The target, a bacterial ferredoxin: MALVITSACIDVKDGACTKVCPVDCIYEGGRMFYIHPVECVECGLCETICPVDAIAYDDELTPEMLPFATINRDYFSDAVTRLGEPGGWSVETTTTLDHPTVSDWQANGQEKPQT

The starting design, a 67-residue minibinder: NEEIIMRIFERRIRILEKIAKNGKVKSKKLKRFIKRLKIFVKRLLKSGDLELFKKFDEKLKEIINYL

Predicted structure:
Amino acid sequence: MALVITSACIDVKDGACTKVCPVDCIYEGGRMFYIHPVECVECGLCETICPVDAIAYDDELTPEMLPFATINRDYFSDAVTRLGEPGGWSVETTTTLDHPTVSDWQANGQEKPQT
Amino acid sequence: NEEIIMRIFERRIRILEKIAKNGKVKSKKLKRFIKRLKIFVKRLLKSGDLELFKKFDEKLKEIINYL
Repeated sequence: MALVITSACIDVKDGACTKVCPVDCIYEGGRMFYIHPVECVECGLCETICPVDAIAYDDELTPEMLPFATINRDYFSDAVTRLGEPGGWSVETTTTLDHPTVSDWQANGQEKPQT
Repeated sequence: NEEIIMRIFERRIRILEKIAKNGKVKSKKLKRFIKRLKIFVKRLLKSGDLELFKKFDEKLKEIINYL
């Protein structure tokens, strides 16, 4: 059970969520922030403070948001950042990398980057 | 210390419910958060994780003051 950052964060990256996370499980990528689903304690603070409503509970995702549960999880995998489970955000974990679906977001019209 | 934690969160929840009634913030979003907070507090009490409670309460107080 975790919160999930979705497409509304892309190219916004407001950052209020990082300031309120009690376990610092929100990590900065190039175009959006990503929540680590194992580190997240599902406290909900980030969802309350996000001004663009980019964050949702993983059991309340719309069909359009569902891919972002996988995107947030896979961001930390060896295929993307290789961060694994860092144990909390630090300046060393900030990257310009994104999940490939996010990298291609709207630049390709989002017509079928991954299905 | 469970009693103290429960009293703190009951006070926090009462403040948040009052803010939600005033209608100056997105009340639907805040009402969802209050529902989820009650669930989170139960998990926190069951876990006994005092350090998580302290970190969470610091951030919750900051959000309340921002509202």

The target site has a mostly nonpolar centre, including Val20, Pro22, Val41, Cys43, Gly44, Leu45, Thr48 and Ile49, bordered by acidic Glu42, Glu47, Asp53, Asp59 and Glu60. The starting binder covers the centre with its second and third helices and meets the acids with lysines and arginines.

All structures and outcomes here are computed predictions, and none has been checked by experiment. Each design is made from, and compared with, the best so far, called the baseline.

Problem 1. S27A with F33Y: keep or toss, as far as binding goes?

Solution. Either; predicted binding is about the same, and the baseline stands. Binder position 27 makes no lasting target contact. The binder's Phe33, in helix 2, rests on target Gly44, Leu45 and Thr48. Tyrosine adds a hydrogen bond to the target's Cys43 backbone but leaves Leu45, while binder Lys29 and Arg32 lose some contact. Gains and losses may cancel.

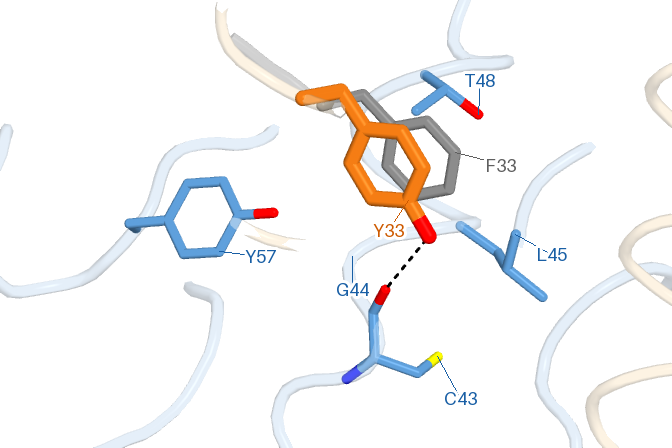
F33Y near target Cys43, Gly44, Leu45 and Thr48, with the old side chain gray, the new one orange and target residues blue. Throughout, dashed lines are the polar contacts of just the one model drawn; the text counts only contacts that most of the models share.

Problem 2. Would F40I with K59I tighten or loosen the grip on the target?

Solution. Loosen it, the prediction says, so both are dropped. Binder Phe40 covers target Val41 and Cys43, while binder Lys59 lies against target Val20 and hydrogen-bonds to the Lys19 backbone. Isoleucine offers neither a broad ring nor a side-chain donor, but the mutant cannot be placed reliably, so the cause remains uncertain.

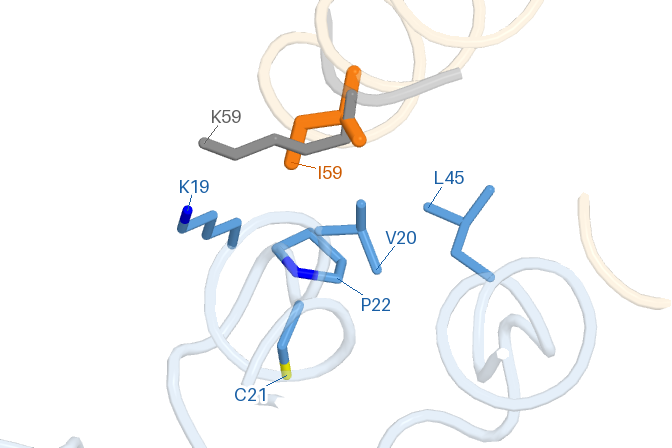
K59I beside target Lys19, Val20, Cys21 and Pro22.

Problem 3. How do K46R and K55R alter the interaction between binder and target?

Solution. They leave the modelled interaction essentially unaltered and are not retained. Binder position 46 stays off the target. In helix 3, Arg55 keeps the lysine's contact with target Pro22 and adds a hydrogen bond to its backbone. An extra hydrogen bond need not pay, perhaps because water serves exposed polar groups equally well.

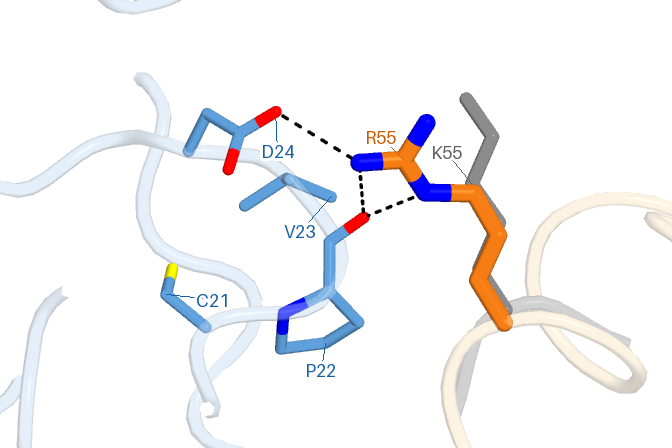
K55R beside target Cys21, Pro22, Val23 and Asp24.

Problem 4. K55I with F56H: worth keeping for binding, or not?

Solution. Either way, computed binding hardly moves, and the baseline stays. The binder's Ile55 still meets target Pro22, and its His56 lies on target Pro22, Cys43 and Leu45 just as phenylalanine does. A smaller, more polar ring seems able to cover this patch.

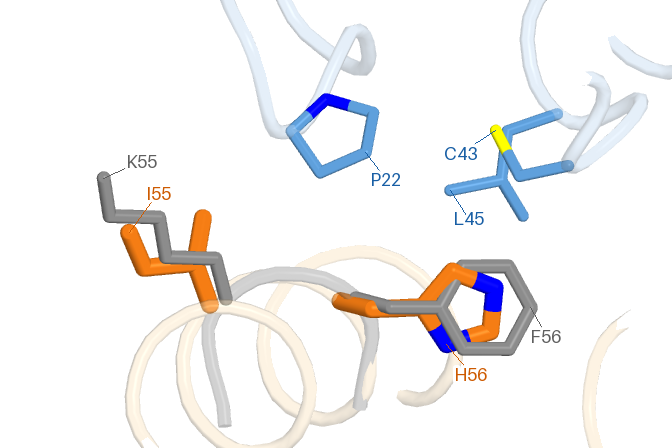
F56H and K55I with target Pro22, Cys43 and Leu45.

Problem 5. Would N22K with K54E strengthen or weaken the binder's hold?

Solution. Neither, by prediction, and they are not carried forward. Binder positions 22, in helix 1, and 54, in helix 3, have no persistent partner on the target before or after, which may be why their charges matter little.

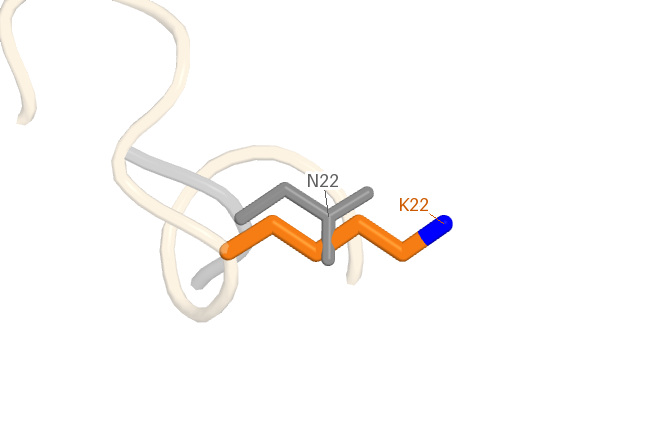
N22K, with no target residue near enough to draw.

Problem 6. What do F33I, F40L, R43N and L52W together do to the interaction?

Solution. The predicted interaction is greatly diminished, and the set is discarded. The binder loses the Phe33 and Phe40 rings over the nonpolar centre, along with Arg43, which pairs with target Glu42. A bulky tryptophan also replaces its Leu52 beside target Pro22 and Val41. No dependable bound arrangement emerges, and no one mutation can be blamed.

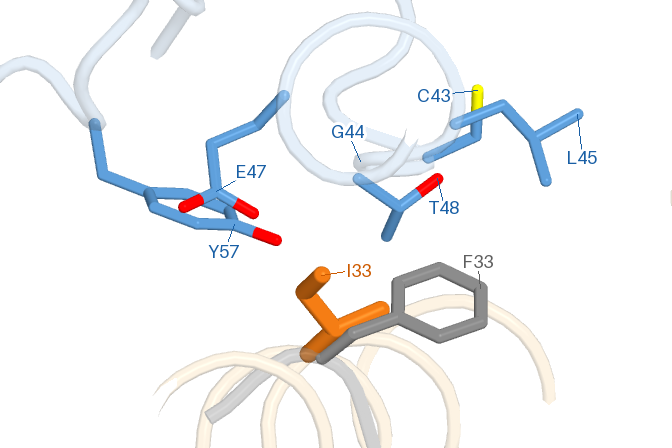
F33I laid onto the earlier design's pose, near target Gly44, Leu45 and Thr48.

Problem 7. R32A with F40L: keep or toss?

Solution. Toss; predicted binding worsens. Binder Arg32 forms salt bridges with target Glu47 and Glu60 and leans on Tyr57, all of which alanine gives up. Binder Leu40 retains target Cys43 but loses Val41, and binder Lys29 loses its hydrogen bond to the target's Cys50 backbone. Lost charge pairing, reduced coverage or both could be responsible.

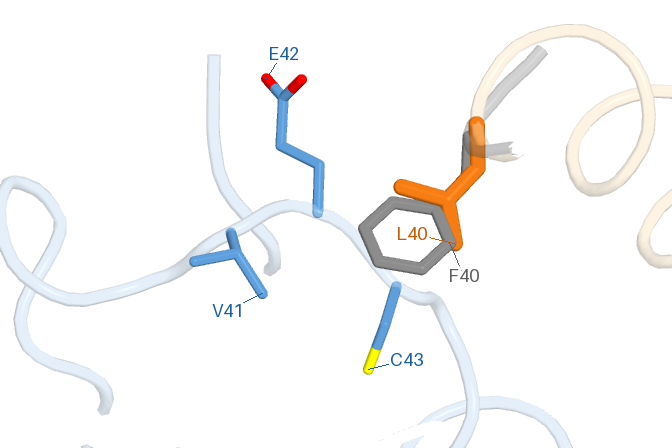
F40L beside target Val41, Glu42 and Cys43.

Problem 8. Would I13L with E51K make the grip tighter or looser?

Solution. Probably neither, as modelled, so the baseline is unchanged. Binder position 13, in helix 1, exchanges similar nonpolar residues, and position 51, in helix 3, reverses charge. Neither engages the target in either form.

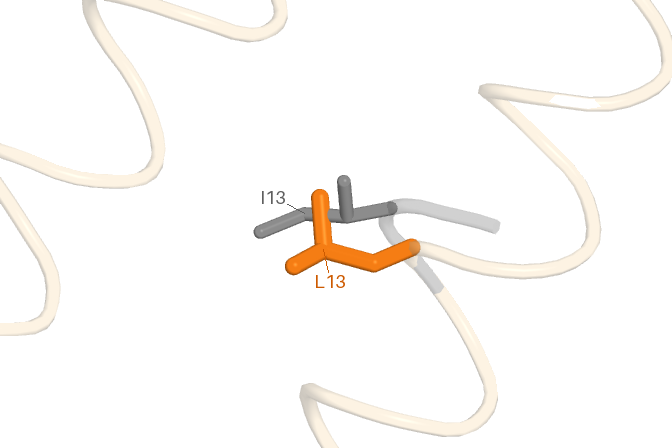
I13L, with no target residue within drawing range.

Problem 9. How do I5F, K55R, I63L and Y66H change the interaction?

Solution. The computed interaction is enhanced, and all four enter the baseline. In binder helix 3, Ile63 touches target Val20 and Leu45, whereas Leu63 reaches Thr48 and Ile49. Binder Arg55 hydrogen-bonds to the backbone of target Pro22 instead of packing against it. His66 lacks the tyrosine's steady contact with target Ile49, and binder position 5 stays clear of the interface.

Elsewhere, target Pro22 gains binder Lys59 and loses Phe56, and binder Lys29 releases the target's Cys50 backbone. Leucine's different branching may suit the target helix, but the mutations' contributions cannot be separated.

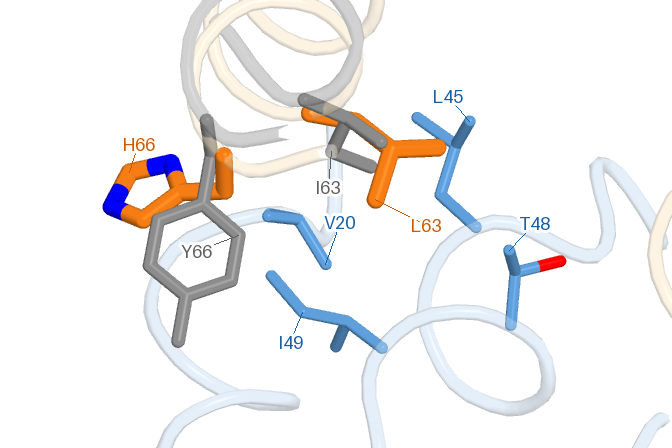
I63L and Y66H with target Val20, Leu45, Thr48 and Ile49.

Problem 10. E2R with E62I: binding-wise, keep or toss?

Solution. Keep; binding is predicted to improve, and this becomes the baseline. Binder Glu62 only grazes target Lys19, while Ile62 settles against Val20, and binder Lys59 gains contact with target Cys21. Extending the nonpolar face of helix 3 is a plausible explanation. The binder's Arg2 makes no regular contact, though its charge might also help near an acidic target.

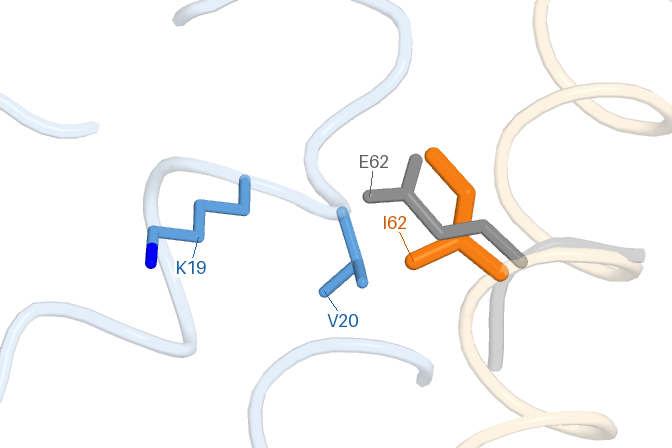
E62I beside target Lys19 and Val20.

Problem 11. Would M6K with F33Y tighten or loosen the grip?

Solution. Loosen it sharply, in the model, and neither is kept. Binder Met6 lies outside the interface, while Phe33 sits on target Gly44, Leu45 and Thr48. The mutant has no trustworthy placement from which to read contacts. Since F33Y is tolerated in the first design, the difference may come from M6K or from the altered baseline.

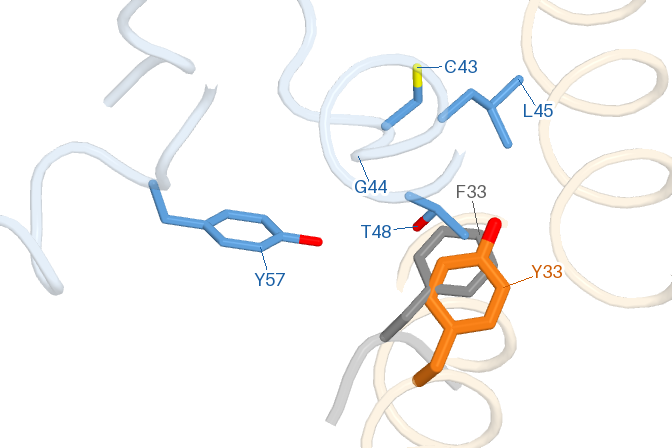
F33Y laid onto the earlier design's pose, near target Cys43, Gly44, Leu45 and Thr48.

Problem 12. How is the interaction affected by K29I, L52Y, F56I and L63G?

Solution. It is predicted to be much diminished, so the baseline holds. Binder Lys29 bonds to the target's Glu47 backbone and pairs with Asp53, which an isoleucine side chain cannot do. Binder Phe56 covers target Cys43 and Leu45, and Leu63 now covers Leu45, Thr48 and Ile49, while binder Leu52 is marginal. Glycine removes a side chain and tends to destabilize helices. With the mutant's position unresolved, any of these changes could contribute.

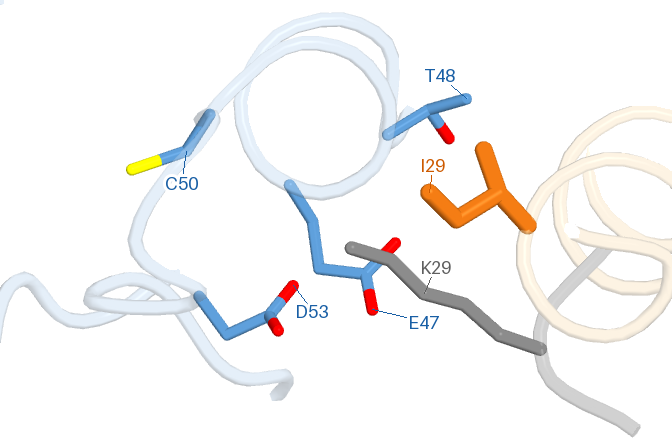
K29I laid onto the earlier design's pose, near target Glu47, Thr48, Cys50 and Asp53.

Problem 13. L50E with E51K: should they stay or go, for binding's sake?

Solution. Stay; modelled binding improves, and both join the baseline. Neither of these helix 3 positions has a stable target contact before or after, and binder Arg43 even loses its salt bridge with target Glu42. The contacts do not explain the gain. E51K shows no benefit earlier alongside I13L, but that is on a different baseline.

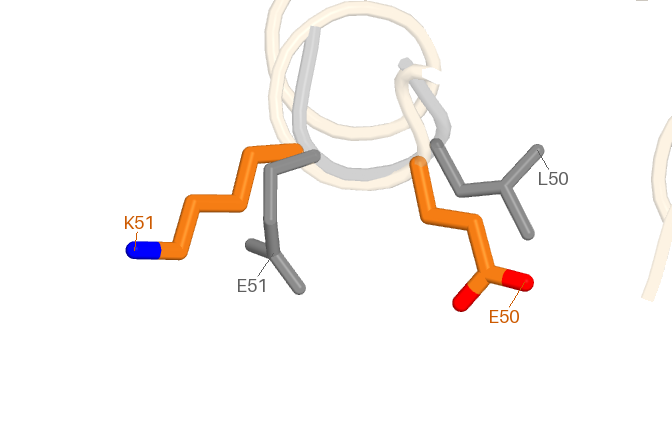
L50E and E51K, with no target residue close enough to show.

Problem 14. Would V25P with F33Y firm up or slacken the hold on the target?

Solution. Slacken it, by prediction, so both are dropped. Binder position 25, in a loop, stays off the target. Tyr33 again trades contact with target Leu45 for a hydrogen bond to the Cys43 backbone, while binder Phe40 and Arg43 pick up target Glu42. The trade may be unfavorable here, or proline may constrain the loop.

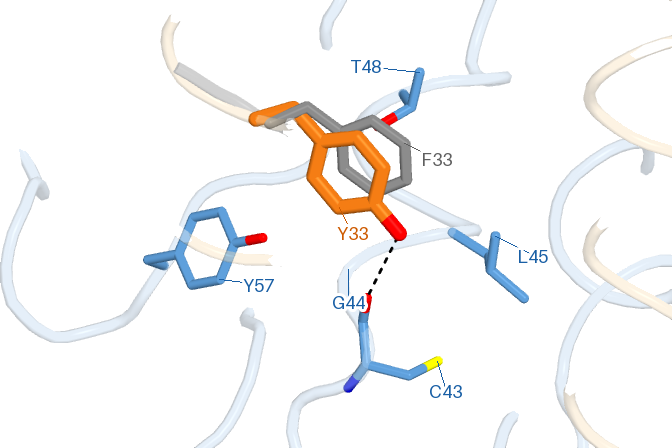
F33Y among target Cys43, Gly44, Leu45, Thr48 and Tyr57.

Problem 15. How do K31R and F33Y alter the interaction?

Solution. The computed interaction is severely diminished, and they are discarded. Binder Lys31 has no steady target partner, whereas Phe33 occupies the nonpolar centre, and the mutant finds no convincing bound position. Because K31R is conservative, suspicion falls on the added hydroxyl, although F33Y is not isolated and its designs range from neutral to far worse.

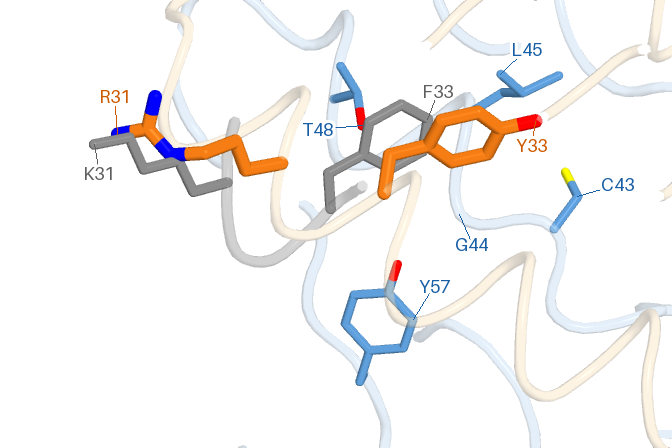
F33Y and K31R with target Cys43, Gly44, Leu45 and Thr48.

Problem 16. K26Y with K54I: keep or toss?

Solution. Either; expected binding is about the same, and the baseline remains. The binder's loop residue Lys26 pairs with target Asp53, and tyrosine loses that contact, while binder position 54 stays uninvolved. Binder Arg43 regains its salt bridge with target Glu42, which may compensate, or the loop's bridge may simply be worth little.

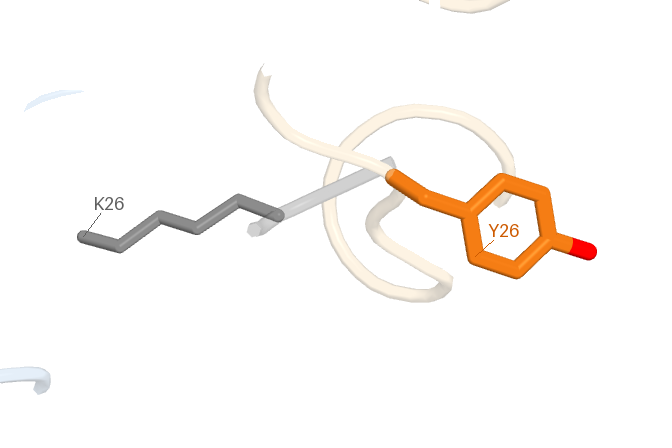
K26Y, with the old binder laid onto the new pose and no target residue near enough to draw.

Problem 17. Would I62E with H66Y tighten or loosen the grip?

Solution. Loosen it, as computed, so neither is adopted. Both restore starting residues. Binder His66 touches target Ile49 in this baseline, and so does Tyr66. Binder Glu62, however, gives up target Val20 and merely brushes Lys19. This mirrors Problem 10 and suggests that nonpolar contact at position 62 matters, though each comparison includes a second mutation.

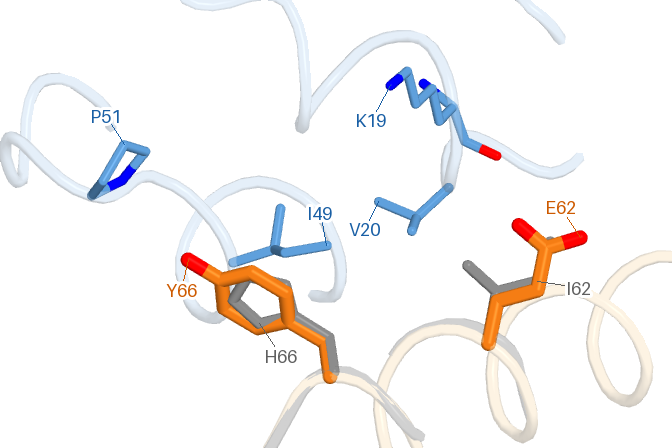
H66Y and I62E with target Lys19, Val20, Ile49 and Pro51.

Problem 18. What effect do K21R and K59M have on the interaction?

Solution. They leave it much the same in the prediction and are not kept. Binder position 21 is outside the interface. Met59 loses the hydrogen bond to the target's Lys19 backbone but still lies along Val20, Cys21 and Pro22. Binder Lys29 and Arg55 gain packing with target Thr48 and Pro22, respectively. A long, flexible chain may matter more at position 59 than its charged tip.

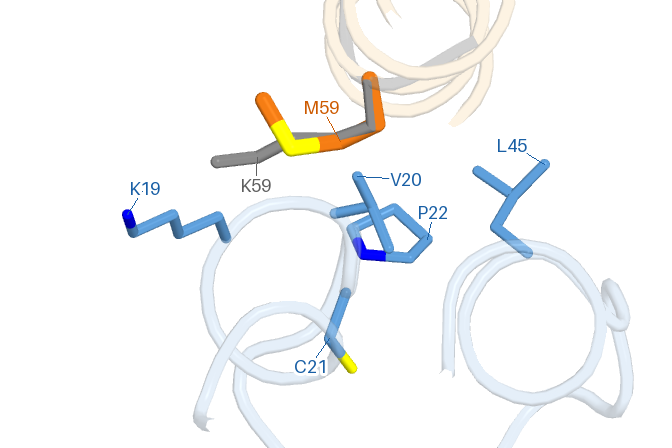
K59M beside target Lys19, Val20, Cys21 and Pro22.

Problem 19. R36S with L60I: keep or toss, where binding is concerned?

Solution. Toss; predicted binding worsens greatly. Binder Arg36 rests on target Tyr57 and forms salt bridges with Asp59 and Glu60, whereas short, neutral serine scarcely reaches Tyr57. Binder Ile60 meets target Leu45 more fully than leucine does, and binder Lys29 gains contacts with target Thr48 and Cys50. The lost arginine is therefore the likelier cause, though it is not changed alone.

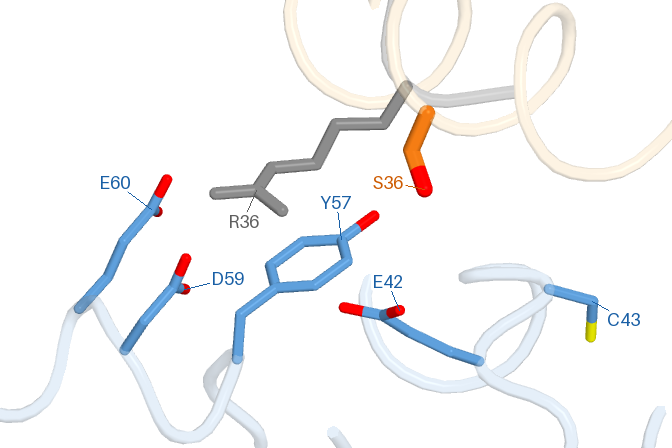
R36S near target Glu42, Tyr57, Asp59 and Glu60.

The best design overall is that of Problem 13, predicted to be far better than the start: NREIFMRIFERRIRILEKIAKNGKVKSKKLKRFIKRLKIFVKRLLKSGDEKLFKRFDEKLKILINHL

It carries E2R, I5F, L50E, E51K, K55R, E62I, I63L and Y66H, and its interface is modelled with confidence.

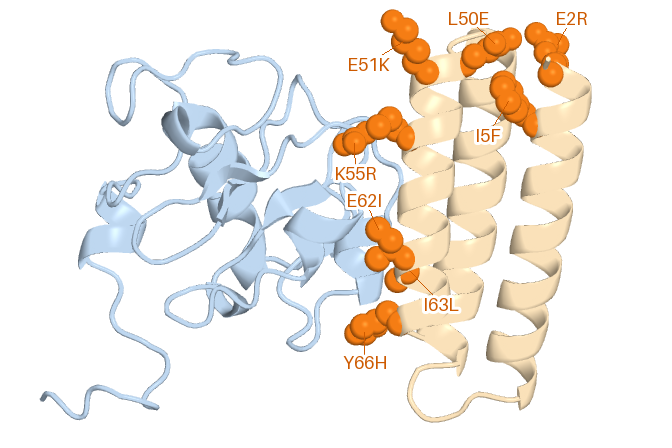
The whole final complex, with the target pale blue, the binder pale orange and side chains that differ from the start as orange spheres.

The predictions favor a binder that covers this ferredoxin's nonpolar centre and reaches its acidic border with long, positive side chains. On binder helix 2, that means Phe33 over target Gly44, Leu45 and Thr48, and Phe40 over Val41 and Cys43. Beside them, binder Arg32 and Arg36 lie on target Tyr57 and between them pair with Glu47, Asp59 and Glu60, while binder Lys29 meets target Glu47 and Asp53.

On helix 3, they favor a ring at position 56 over target Cys43 and Leu45, Ile62 against target Val20, and Leu63 against target Leu45, Thr48 and Ile49. Position 59 accepts lysine or methionine. Binder Arg55 bonds to target Pro22 and Asp24 in the best design, but that position appears tolerant, as does position 26.

The changes to avoid, all judged from designs with several mutations, are shortening the binder's Arg32 or Arg36, replacing its Phe33 or Phe40 with aliphatic residues, stripping position 63 to glycine and returning glutamate to position 62. Tyrosine at position 33 is also a poor bet, since no design containing it improves predicted binding, even when it gains a hydrogen bond.